Our target is a DUF2007 domain-containing protein from Streptosporangiales: MDAIMMLGWLLEHDVNALIRVDAERGGIRPWTFHASGGPQDDRWTVRADAYSAEECLQQVRKALRAHGLDLPEQGS

Our starting binder is a nanobody, numbered sequentially along its chain: QVQLQESGGGLVQAGGSLRLSCAASGSSISRIPVGWYRQAPGKQREFVAISGDGFISYAGSVKGRFTISRDNAKNTVYLQMNSLEPEDTAVYYCNVDTPKGEYWGQGTQVTVSA

The predicted pose of the binder on its target:
Amino acid sequence: MDAIMMLGWLLEHDVNALIRVDAERGGIRPWTFHASGGPQDDRWTVRADAYSAEECLQQVRKALRAHGLDLPEQGS
Amino acid sequence: QVQLQESGGGLVQAGGSLRLSCAASGSSISRIPVGWYRQAPGKQREFVAISGDGFISYAGSVKGRFTISRDNAKNTVYLQMNSLEPEDTAVYYCNVDTPKGEYWGQGTQVTVSA
């Protein structure tokens, strides 16, 4: 699953999400994911920081499971 | 096997702060997710916060007030609870979920009075 597909899936599940790369953090986990979801008055949050896009996706998958969200598997 | 011991609970006035500790023994928790959950009398246990390797998540009811952190040298995870409300009253449990099994502490009571 690539990042664009992941963001689209999250949108369909009413999750606000952002993936960002910050070049100034190149040696300190430059890939950042933020998300929020759930009831409008009580939104949960997730933050993940990773060294690579692949690691970021794995961290995101684990973090979202805490909220009952299982990202689809795609070969890669 | 992992053994978990929570501590730091007690009685506090609304608006106050407490820091809970979850000390692990038997195995390192430095690279595995450690979560905090709570259960009030007559209610189901609910998720509070989780810290994994590179990620953190909070339940909506505690975001902005609670902060989860780790001290790997002490094999311990903390939950800093600020701006406590009576609705935060519960037994707080820490949890690890490993490939070999799920492990829970005994719990620590937090009571927030008006």

The site combines the target's strand from W44 to A50, nearby loop residues and a helical face from E55 to H67. The nanobody's CDR2 runs alongside that strand, with G54, I56 and Y58 making backbone hydrogen bonds to the target's D49, R47 and T45.

Every structure and binding outcome here is computed, not measured. We mutate only the binder and compare each mutant with the best design so far, the reference.

## Mutant 1: I50G

The I50G variant is one to drop: it is predicted to bind worse. In the reference, this CDR2 isoleucine only grazes the target's A66, yet with glycine there is no reliable placement of the binder. The side chain may help support the loop.

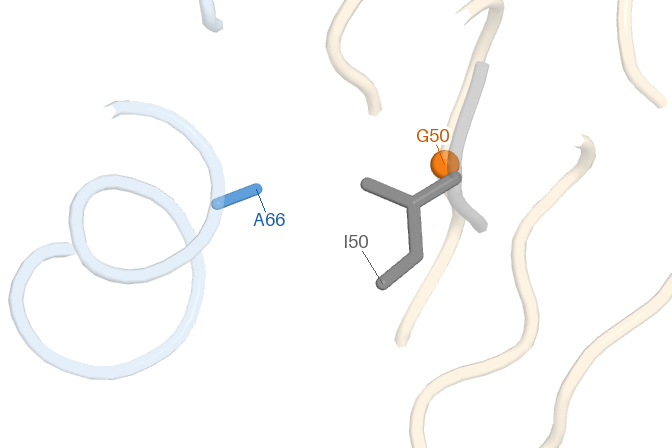
I50G beside the target's A66, with the old side chain gray, the new one orange and target residues blue. These views use one predicted model apiece and draw its polar contacts as dashes; the discussion ignores those that don't recur across predictions.

## Mutant 2: F55T and Y58N

With F55T and Y58N, predicted binding comes out weaker. The binder's F55 ring lies against the target's A48, Q59, K62 and A63, a surface threonine is probably too small to cover. The pose becomes uncertain, though Y58N may share the blame.

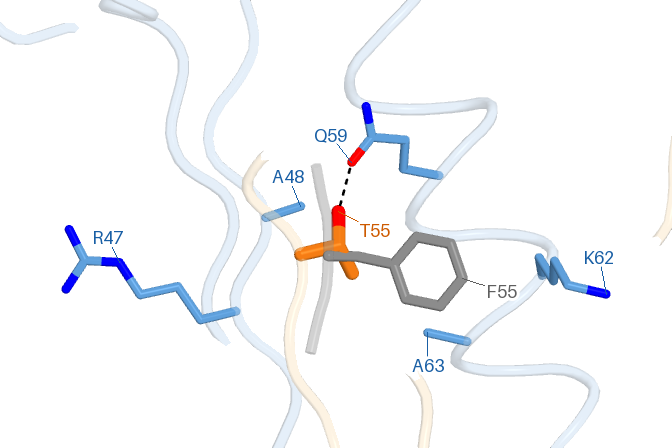
F55T among the target's A48, Q59, K62 and A63.

## Mutant 3: I56R and Y58W

Taken together, I56R and Y58W appear to disfavor binding in the model, and no dependable pose emerges. Both positions pair with the target's strand in the reference. Arginine might be repelled by the target's R47, but we cannot separate that from the bulkier tryptophan.

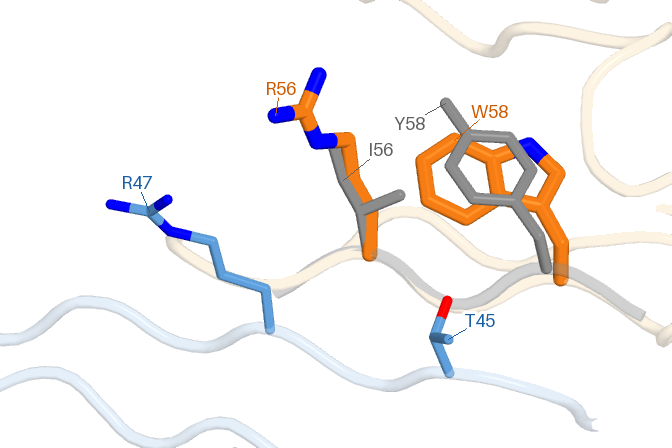
I56R and Y58W beside the target's T45 and R47.

## Mutant 4: S57V

The S57V form is predicted to grip the target far less tightly, with no convincing pose. The binder's serine touches the target's V46 and hydrogen-bonds to H67 and the T45 backbone. Valine has no hydroxyl, and its branched side chain may crowd this spot.

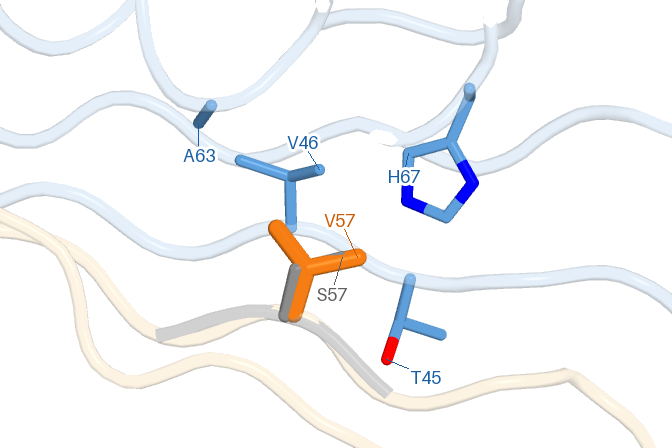
S57V laid onto the reference pose, near the target's T45, V46, A63 and H67.

## Mutant 5: I56E

For I56E, predicted binding persists about unchanged, so we keep the reference. Glutamate preserves the backbone hydrogen bond to the target's R47, but no salt bridge appears despite their opposite charges.

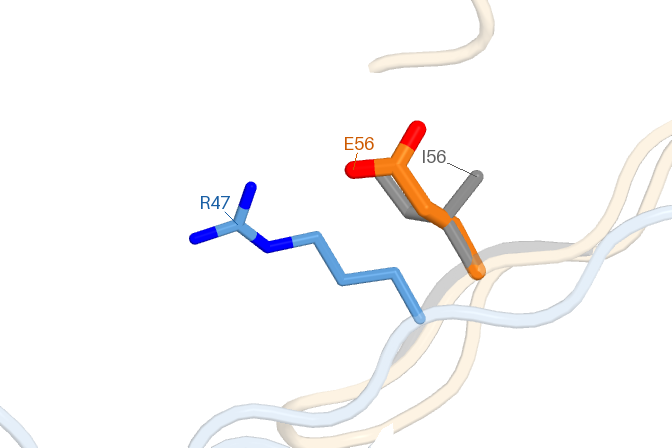
I56E beside the target's R47.

## Mutant 6: I56L

For I56L, the predicted strength of binding shrinks, and the pose becomes unreliable. Leucine resembles isoleucine much more than glutamate does, and could make the same backbone bond to the target's R47. The contacts don't explain this result.

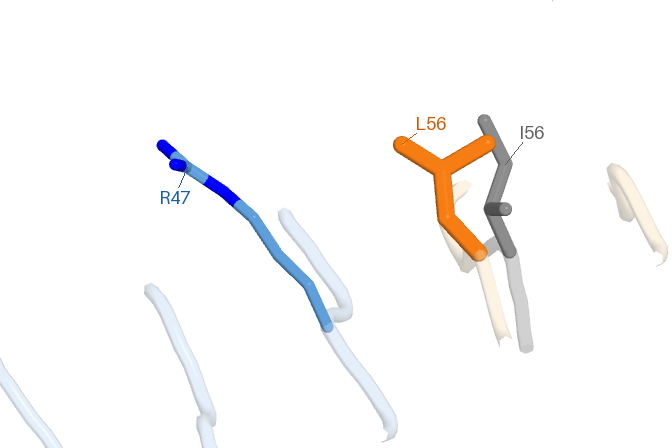
I56L next to the target's R47.

## Mutant 7: A59G

The A59G variant is expected to bind worse, so we drop it. The CDR2 alanine just brushes the target's W44; with glycine, the binder finds no settled position. Losing the methyl group may remove a little packing or loosen the backbone.

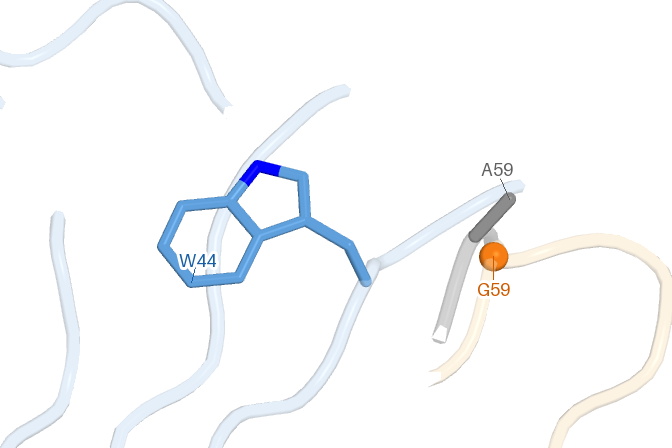
A59G near the target's W44.

## Mutant 8: V34A and S57A

With V34A and S57A, computed binding comes out weaker and the pose is uncertain. Alanine cannot make the serine's side-chain hydrogen bonds to the target's T45 and H67. V34, in CDR1, has no steady target contact, but shrinking it could disturb the nanobody itself.

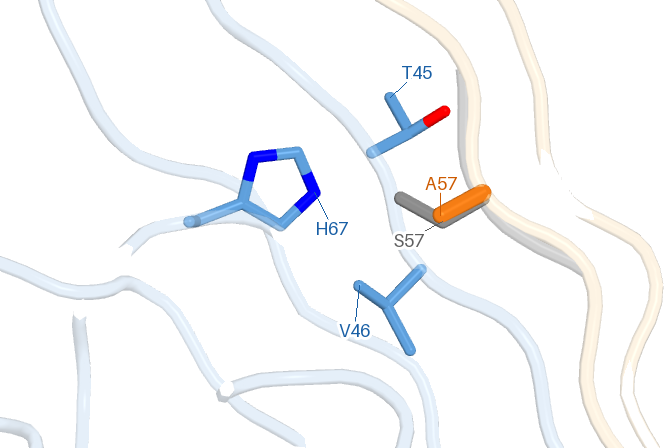
S57A laid onto the reference pose, near the target's T45, V46 and H67.

## Mutant 9: D53E and G54L

Taken together, D53E and G54L appear to favor binding strongly in the model, and this becomes our reference. Leucine keeps glycine's backbone bond to the target's D49, adds one to Q59, and nestles against A50, E55 and Q59. Glutamate gives up aspartate's salt bridge to the target's R29 and its backbone bond to Q59, which it now only skims.

Elsewhere, the binder's G60 gains a backbone bond to the target's D42, while its F47 leaves the target's A66. The leucine's packing is a plausible source of the gain, but neither mutation is tested alone.

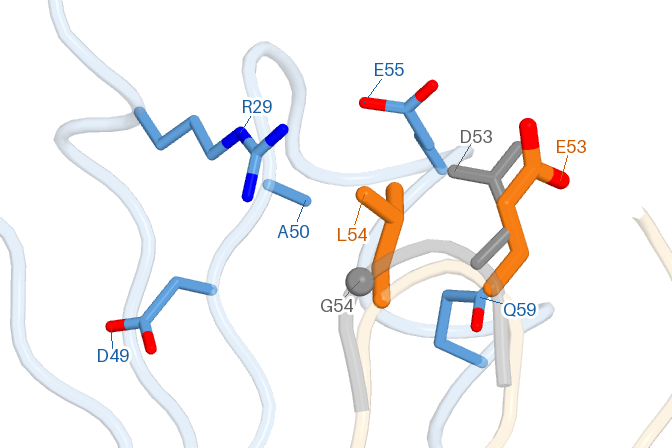
G54L and D53E with the target's R29, D49, A50, E55 and Q59.

## Mutant 10: L54H and F55L

The form with L54H and F55L is predicted to grip far less tightly, and cannot be placed reliably. Both original side chains lean on the target's helix around Q59. Histidine is more polar and leucine smaller than what each replaces, so either could spoil the fit.

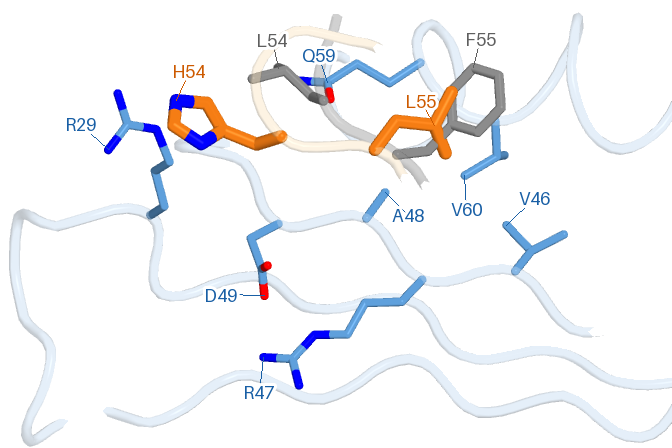
L54H and F55L near the target's R47, A48, D49 and Q59.

## Mutant 11: E53P and Y58L

For E53P with Y58L, binding probably deteriorates, according to the model. Proline still brushes the target's Q59, and leucine retains the backbone bond to T45. The binder's I50 loses the packing it has in this reference against the target's A66, perhaps reflecting a shifted loop.

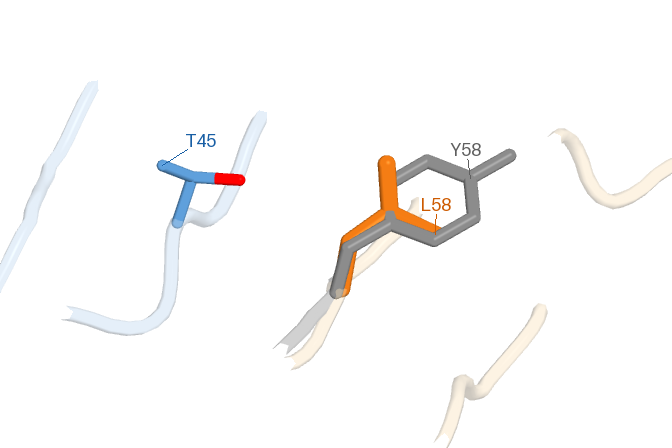
Y58L beside the target's T45.

## Mutant 12: F55I and Y58G

For F55I with Y58G, the predicted strength of binding shrinks sharply, leaving no trustworthy pose. Isoleucine may cover the target's A48 and A63 less well than the ring, and glycine may loosen the strand that pairs with the target's T45.

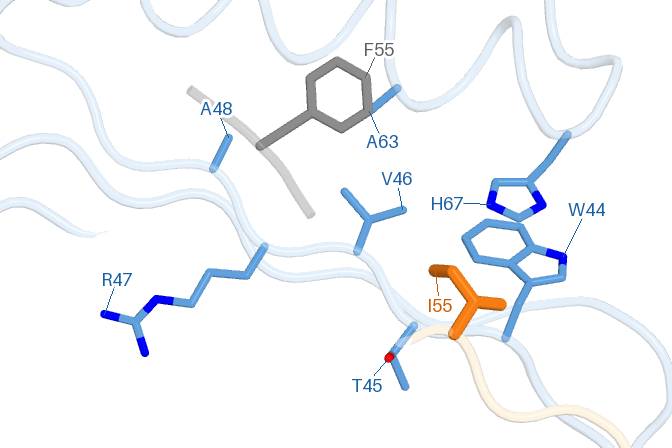
F55I laid onto the reference pose, near the target's V46, R47, A48 and A63.

## Mutant 13: I50L

The I50L variant brings no predicted gain or loss, and the reference stays. Leucine touches the target's A66 more lightly than isoleucine does. Recalling I50G, we might infer that hydrophobic bulk matters here more than exact shape.

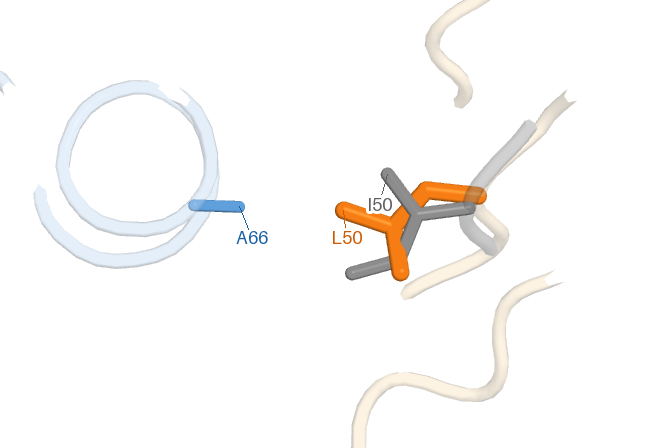
I50L beside the target's A66.

## Mutant 14: Y58V and A59W

With Y58V and A59W, modelled binding comes out weaker. Valine keeps the backbone bond to the target's T45. Where alanine grazes the target's D42, R43 and W44, tryptophan presses against D42 and hydrogen-bonds to it. However, the binder's G60 loses its bond to D42, and its I50 loses its packing against A66. The new contacts apparently don't compensate.

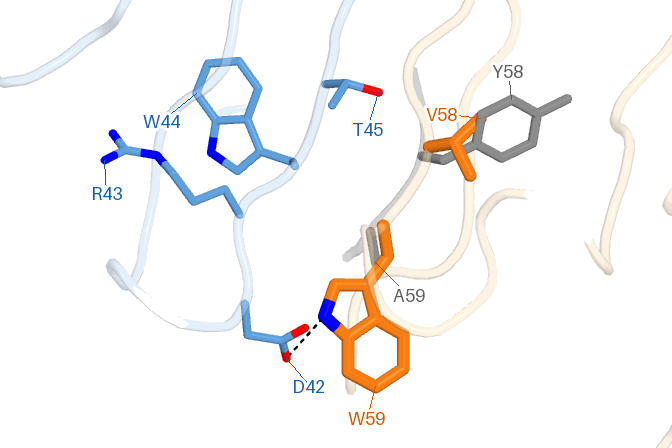
A59W and Y58V along the target's D42, R43, W44 and T45.

## Mutant 15: A59L

Taken on its own, A59L appears to favor binding in the model, so we carry it forward. Leucine replaces alanine's glancing contacts with packing against the target's D42. The binder's F47 now meets the target's W44, and its S61 gains a hydrogen bond to D42, although its I50 loses its packing against A66. A medium-sized side chain may seat this end of the interface better.

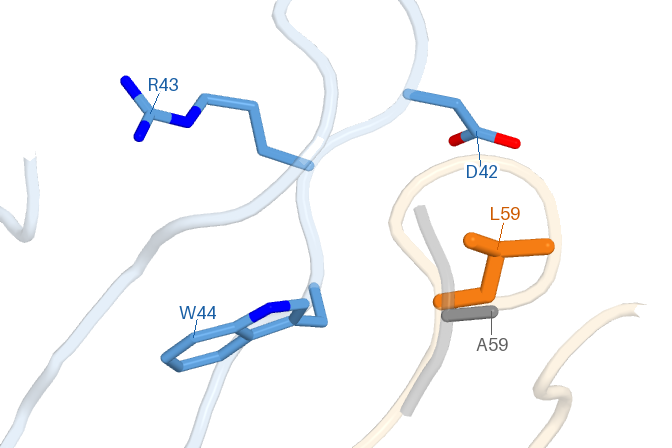
A59L beside the target's D42, R43 and W44.

## Mutant 16: S57G and P99G

The form with S57G and P99G is predicted to grip more tightly, and becomes the reference. G57 gives up serine's hydrogen bonds and only skims the target's T45 and V46. In CDR3, G99 brushes the target's R65, where proline has no steady contact.

Meanwhile, the binder's F55 reaches the target's V46, and its Y37 hydrogen-bonds to the A66 backbone. Removing the side chain at 57 may allow a closer fit that alanine and valine do not, but P99G could also be responsible.

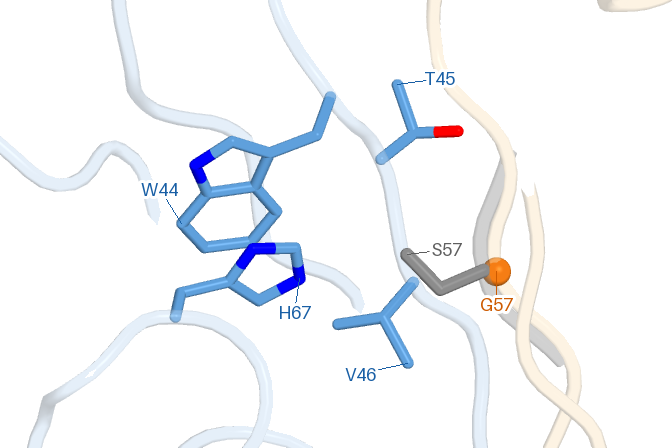
S57G with the target's W44, T45, V46 and H67.

## Mutant 17: F55Y

For F55Y, modelled binding probably deteriorates. Tyrosine contacts the same target residues as phenylalanine: V46, A48, Q59, K62 and A63. Yet the binder's P33 loses its packing against K62, and its Y37 loses the bond to A66. The added hydroxyl may nudge the partners apart.

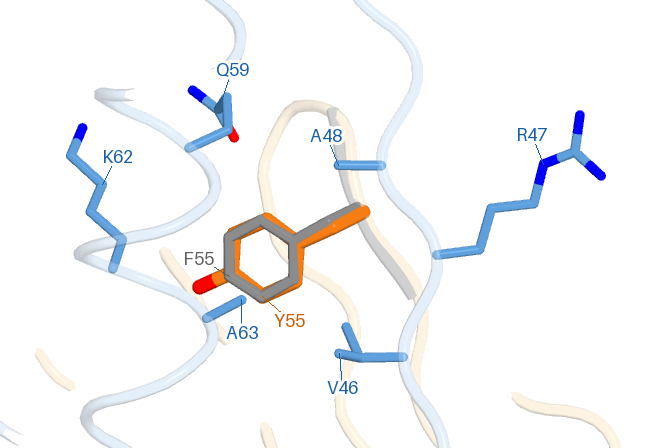
F55Y among the target's V46, A48, Q59, K62 and A63.

## What the predictions favor

The best design is mutant 16, which carries D53E, G54L, S57G, A59L and P99G and is predicted to bind far better than the start: QVQLQESGGGLVQAGGSLRLSCAASGSSISRIPVGWYRQAPGKQREFVAISGELFIGYLGSVKGRFTISRDNAKNTVYLQMNSLEPEDTAVYYCNVDTGKGEYWGQGTQVTVSA

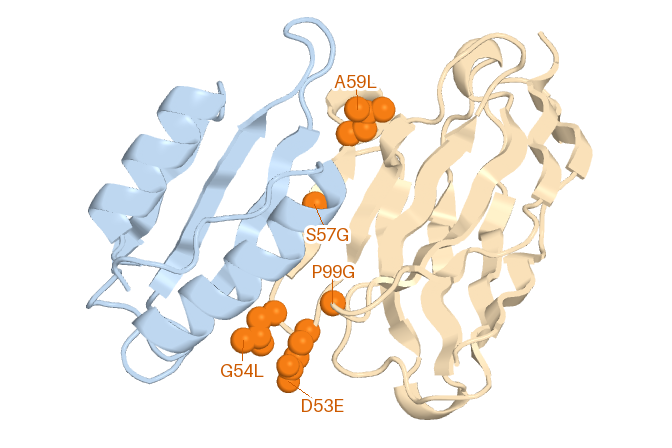
The final complex, with the target pale blue, the binder pale orange and side chains that differ from the start as orange spheres.

The predictions favor a CDR2 whose positions 54, 56 and 58 pair backbone to backbone with the target's D49, R47 and T45. Leucine at binder position 54 and phenylalanine at 55 supply hydrophobic packing between the target's strand and helix. Leucine at 59, with G60 and S61, holds the target's D42 loop. Around the edges, the binder's F47 rests against the target's W44 and H67, and its D97 forms a salt bridge with R65.

On the binder, the predictions also favor isoleucine or leucine at 50, isoleucine or glutamate at 56, and glycine at 57, though that glycine is tested only alongside P99G. Tyrosine is the safer choice at 58, where every replacement comes in a losing pair. They argue against glycine at 50 or 59, leucine at 56, valine at 57, and even an added hydroxyl on F55.